A phenylalanine flanked by acidic residues marked one end of the binding site on VacJ, a protein from Halieaceae. The rest of the site combined short stretches of helix with loops rich in aspartate, glutamate and tyrosine.

The target sequence, possibly a single domain of the protein, was: MLNRDLLIVRLKQPFVDWINDSDPYEDSRHTNLESANKDCAAFLIHDFASENIDDWLEQCYLTLFEEVLEQWYVDESLWPKDRDLKLFKAWCEIEMHGVIIDLVMDPLLDTDFEDI

The starting design, a helical minibinder of 93 residues, was: SPGLTEEEKEELRKATRRMAVRVAQVLRRAKRDGMPPAYTRRRIRDIVEFFLGKFPERLLRYIKSRQKKALRVLMKHVGPTGQAILEAVIASI

The predicted pose of the binder on its target:
Amino acid sequence: MLNRDLLIVRLKQPFVDWINDSDPYEDSRHTNLESANKDCAAFLIHDFASENIDDWLEQCYLTLFEEVLEQWYVDESLWPKDRDLKLFKAWCEIEMHGVIIDLVMDPLLDTDFEDI
Amino acid sequence: SPGLTEEEKEELRKATRRMAVRVAQVLRRAKRDGMPPAYTRRRIRDIVEFFLGKFPERLLRYIKSRQKKALRVLMKHVGPTGQAILEAVIASI
Repeated sequence: MLNRDLLIVRLKQPFVDWINDSDPYEDSRHTNLESANKDCAAFLIHDFASENIDDWLEQCYLTLFEEVLEQWYVDESLWPKDRDLKLFKAWCEIEMHGVIIDLVMDPLLDTDFEDI
Repeated sequence: SPGLTEEEKEELRKATRRMAVRVAQVLRRAKRDGMPPAYTRRRIRDIVEFFLGKFPERLLRYIKSRQKKALRVLMKHVGPTGQAILEAVIASI
């Protein structure tokens, strides 16, 4: 059992509207709420954060917001300008899970990019 | 080719890591939603140009010459179809 909690960021309709309104290629295929949330961004956070999630979110919401915005459009000129906590909560919903079981016996590694 | 400075290597590593995450997200989304290949290529081109277009031409040539190494890292996350798309995009910039 990991010493981390899992935080999932789910997108609400205003975020999905932004995805579609910002599409520079005007593709005929539009994102909807269901498709946008099939593979949500997931974050490992300290396991003590769930005891103080509102306080933690006040400190960290901008990191979450910018991460999910960049997932859809890396061009920051497309992002909403006033990215305060109220906007984050209007566009996103967070979901917390405290039991994470790693079924892989090897340690987690993030060293794959050192060979570049 | 000539070696890179440690600063150049670190900046390249950071950009490649961020780029790999965004490419993998687009490819996973495209697979799950059945997006047209043309849409997927456009999104990946935007990502690659954003992260790599900031480098001087000398560094871009280095990146292109080392494409196999960079793609090895991405292959864990993108599969053969994703590799083909990414190779085509990198070659075109």

Every complex described here was modeled, and every binding outcome was predicted from those models rather than measured.

The first design made the change Arg13→Lys in the binder's first helix, where the arginine hydrogen-bonded to the backbone of target Phe113 and lay against Phe113 and Glu114. The variant was predicted to bind about as well as the start. Lysine only grazed those residues, suggesting that the hydrogen bond was dispensable, though a new salt bridge from binder Arg17 to target Asp110 may have compensated. The start remained the running best.

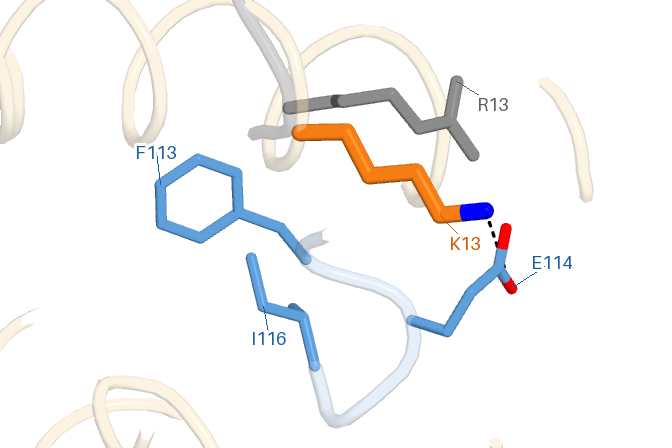
Arg13→Lys near target Phe113, Glu114 and Ile116, with the old side chain gray, the new one orange and target residues blue. Only one of the repeated predictions is pictured each time, with dashes for its possible hydrogen bonds; only those that persist from model to model count as bonds in the text.

Ile47→Glu replaced a second-helix residue that just brushed target Val74. The predicted outcome was a large loss, and no reliable binding pose emerged. A charge beside that valine and near the target's Glu70 was probably unwelcome, or the isoleucine may have supported the binder's own fold.

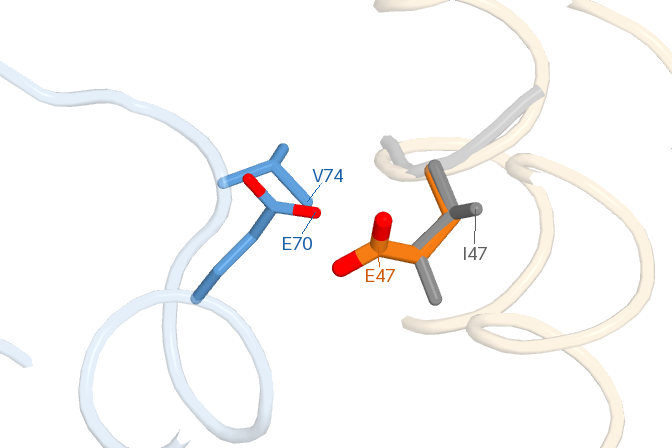
Ile47→Glu laid onto the earlier pose, with target Glu70 and Val74.

Arg29→Ser shortened a first-helix side chain that hydrogen-bonded to the backbone of target Gln71 and rested on Trp72. It was expected to weaken the complex greatly, and the binder could not be placed with confidence. Serine presumably lacked the reach for either contact.

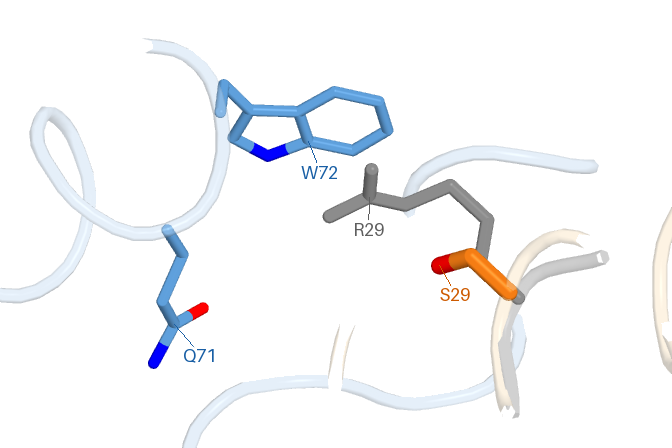
Arg29→Ser beside target Gln71 and Trp72.

Asp33→Glu lengthened a first-helix acid that formed a salt bridge with target Lys38 and a backbone hydrogen bond with the target's own Arg29. Against the running best, this variant won on predicted affinity and was carried forward. Glutamate kept the hydrogen bond and moved its salt bridge to target Arg29, perhaps a better pairing for the longer side chain. The bridge from binder Arg17 to target Asp110 also reappeared.

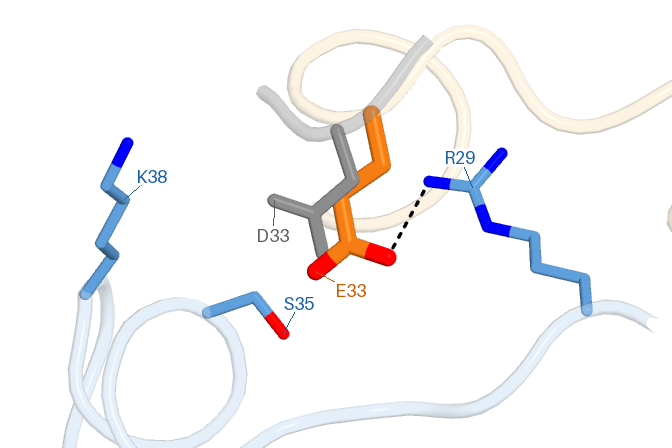
Asp33→Glu with target Arg29, Ser35 and Lys38.

Arg28→Tyr, also in the first helix, replaced the salt-bridge partner of target Asp39. The variant was predicted to bind worse and was dropped. Tyrosine still lay against Asp39, but a neutral ring was probably a poor substitute for an opposite charge.

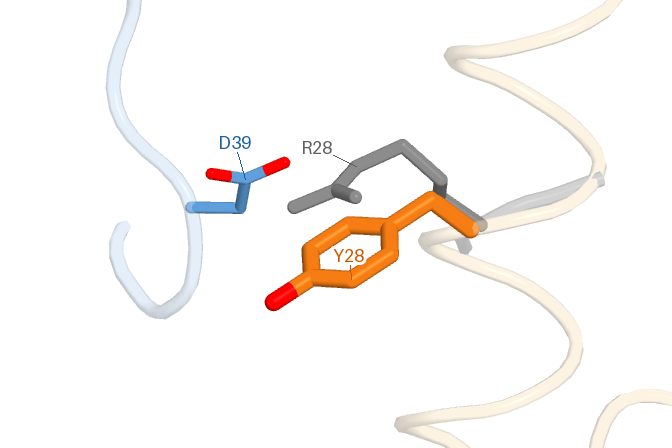
Arg28→Tyr beside target Asp39.

Gln25→Asp altered a first-helix residue that packed against target Gln71. The computed outcome was a severe loss, with no trustworthy pose. Aspartate was shorter and brought negative charge toward an already acidic target helix, and either could have been responsible.

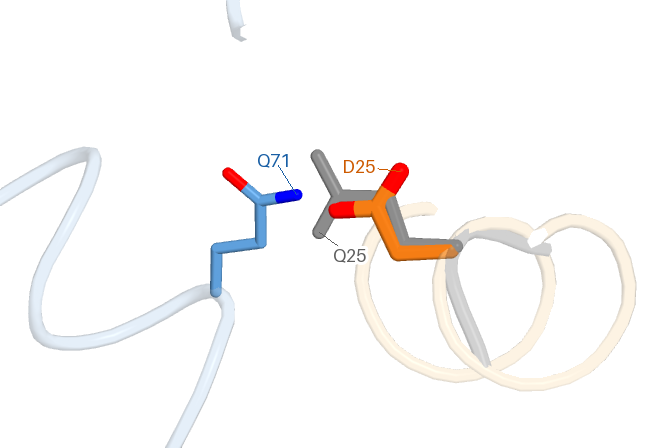
Gln25→Asp laid onto the earlier pose, with target Gln71.

The next design combined Met35→Arg and His77→Lys. In the running best, the methionine, in the loop after the first helix, had no steady target contact, while the third-helix histidine hydrogen-bonded to target Asp112. The pair was expected to strengthen the complex, and both changes were kept. Arg35 formed a salt bridge with target Asp23 and leaned on His30, while Lys77 formed one with Asp112. Other contacts shifted too, with binder Arg43 giving up its bridge to Asp23. Added positive charge plausibly suited these acidic loops, but neither change could be credited alone.

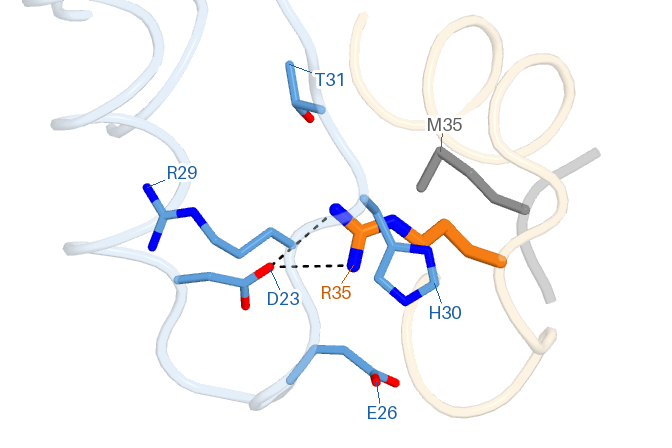
Met35→Arg with target Asp23, Glu26, Arg29, His30 and Thr31.

Lys9→Leu changed an early first-helix residue with no lasting hold on the target. It tied with the running best on predicted affinity and was not kept. Leucine made no steady contact either, as might be expected outside the interface.

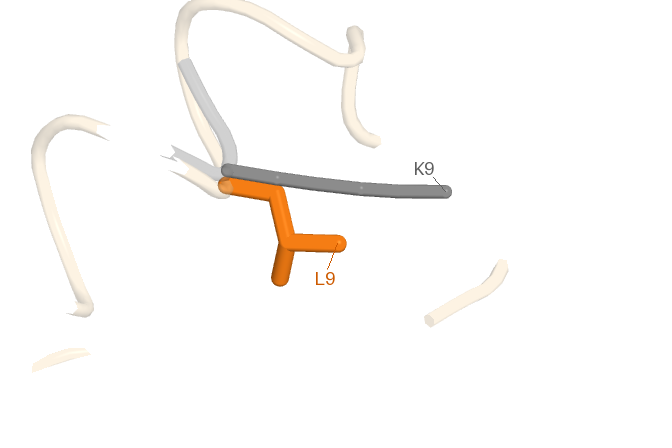
Lys9→Leu, with no target residue close enough to draw.

Arg43→Leu replaced a second-helix side chain that packed against target Tyr25 and Tyr73 and hydrogen-bonded to the backbone of Trp72. This variant was predicted to bind far worse. Leucine retained only the Tyr25 contact, so arginine's length and hydrogen-bonding tip seemed necessary to span the two target loops.

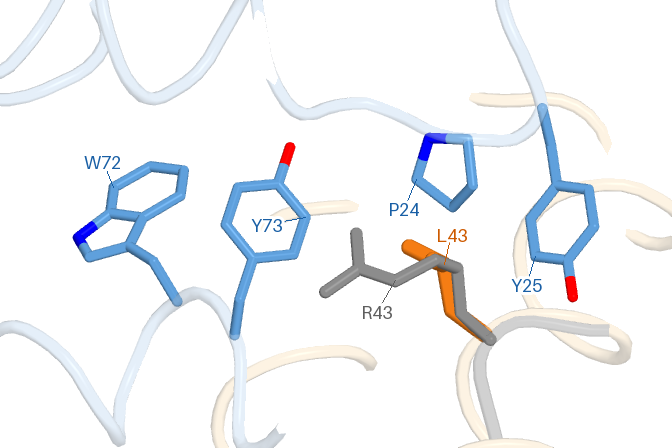
Arg43→Leu among target Pro24, Tyr25, Trp72 and Tyr73.

Lys69→Ala trimmed a third-helix residue lying against target Ile116. The modeled outcome was essentially no change, and the running best stood. Alanine still touched Ile116, implying that lysine's long, charged end had added little.

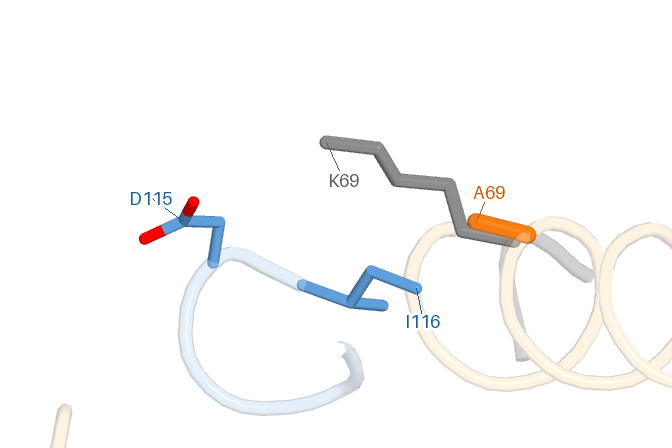
Lys69→Ala near target Asp115 and Ile116.

Arg18→Ala and Val73→Ser came together. The first-helix arginine had a salt bridge with target Glu70, and the third-helix valine packed on Phe113. The combination was expected to weaken the complex sharply. Alanine lost steady contact, and serine barely reached target Asp112 and Phe113. The lost charge pair, the lost nonpolar packing or both could have explained the drop.

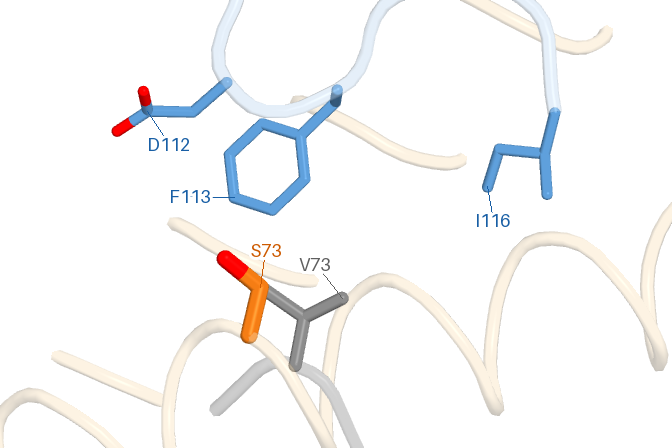
Val73→Ser near target Asp112, Phe113 and Ile116.

Another design paired Arg42→Tyr, at a second-helix residue resting on target Tyr25, with Lys77→His, which restored the original residue in place of the salt-bridge partner of target Asp112. It lost to the running best on predicted affinity. Tyr42 packed on target Pro24 instead, His77 made no steady contact, and binder Tyr39 let go of target Asp23 and Glu26. Removing positive charge near acidic loops was a likely cause, though the two changes could not be separated.

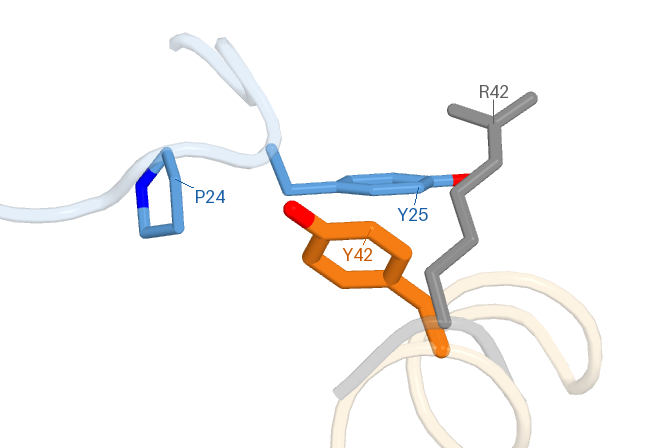
Arg42→Tyr beside target Pro24 and Tyr25.

Phe50→Val shrank a second-helix side chain that packed on target Val74. The variant was predicted to bind about equally well and was set aside. Valine touched both Val74 and Asp75, and binder Phe51 moved against Val74, so the ring at position 50 appeared replaceable.

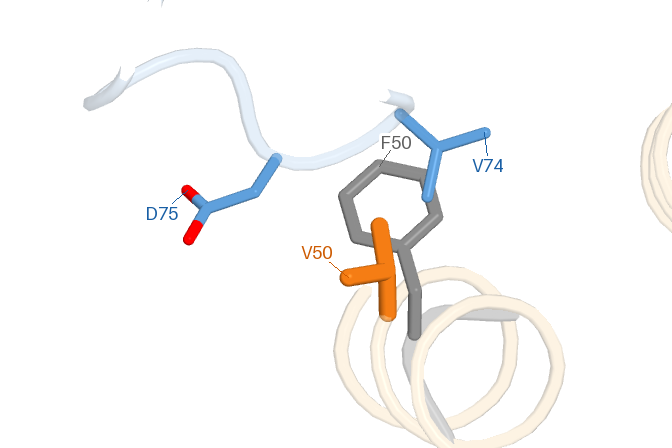
Phe50→Val with target Val74 and Asp75.

Arg32→Ile exchanged a first-helix residue that lay against target Lys38 and Asp39 without forming a salt bridge. The predicted outcome was an improvement, and this design became the running best. Isoleucine packed on target Ser35 and Lys38, while binder Glu33 settled against target Thr31. A compact nonpolar group may have fitted better than a positive charge next to the target's lysine.

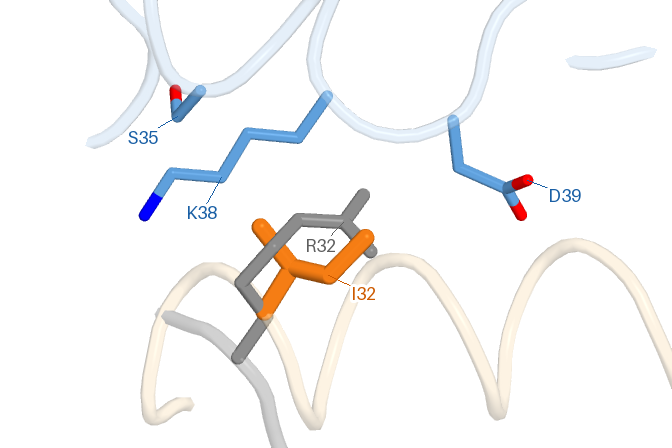
Arg32→Ile with target Ser35, Lys38 and Asp39.

Arg18→Lys altered the first-helix arginine that by then bridged both target Glu67 and Glu70. It was expected to leave the complex about as strong, and arginine stayed. Lysine kept only the Glu70 bridge, suggesting that a positive charge within reach of that residue was enough.

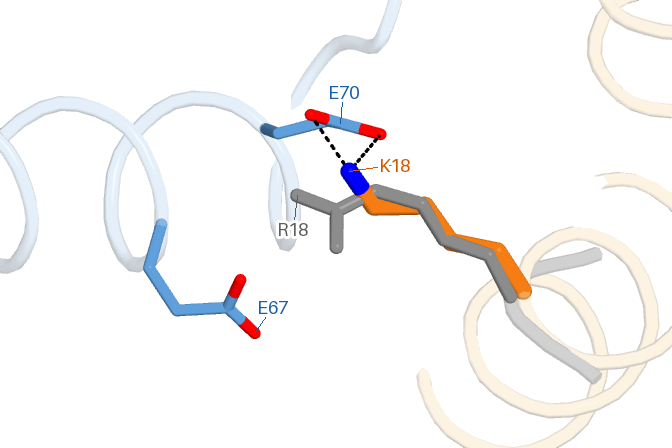
Arg18→Lys facing target Glu67 and Glu70.

Phe50→Ala was then combined with Lys69→Arg. The phenylalanine packed on target Val74, while the lysine now only skimmed Ile116. Against the running best, the pair lost on predicted affinity and was discarded. Ala50 still touched Val74 and Arg69 packed on Ile116, but binder Arg35 and Tyr39 lost their bonds to target Asp23. Alanine may have been too small where valine had sufficed, yet the local contacts did not explain the loss or assign it to either change.

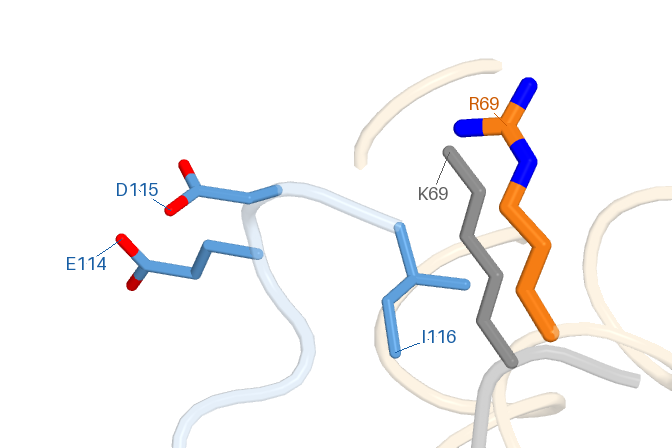
Lys69→Arg near target Glu114, Asp115 and Ile116.

The best design overall carried Arg32→Ile, Asp33→Glu, Met35→Arg and His77→Lys. It had a confidently modeled interface and was predicted to bind far better than the start.

Its sequence was: SPGLTEEEKEELRKATRRMAVRVAQVLRRAKIEGRPPAYTRRRIRDIVEFFLGKFPERLLRYIKSRQKKALRVLMKKVGPTGQAILEAVIASI

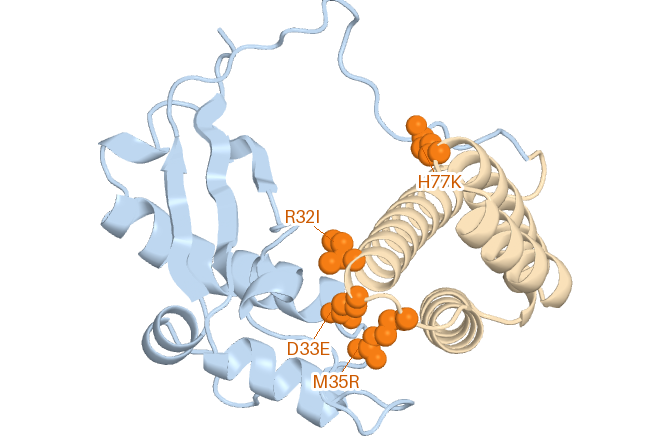
The final complex, with the target pale blue, the binder pale orange and side chains that differ from the start as orange spheres.

The predictions favored long, positive side chains facing this target's acids and aromatic rings. The clearest cases were binder Arg29 on target Trp72, Arg43 between target Tyr25 and Tyr73, and Arg28 paired with target Asp39. Binder position 18 accepted arginine or lysine opposite target Glu70, which the untested Arg22 also engaged. Arg35 and Lys77 were favored as a pair, although only Arg35 kept a steady target contact in the final model.

Positive charge was not preferred everywhere. Near the target's Arg29, Thr31 and Lys38, the models favored isoleucine at binder position 32 and glutamate at 33. Elsewhere they favored retaining Gln25 against target Gln71, Ile47 and a nonpolar residue such as phenylalanine or valine at 50 near target Val74, and possibly Val73 near target Phe113. Binder positions 9, 13 and 69 each tolerated a lone substitution. The changes they disfavored were acids at binder positions 25 and 47, and shorter or uncharged replacements for the arginines at 28, 29 and 43.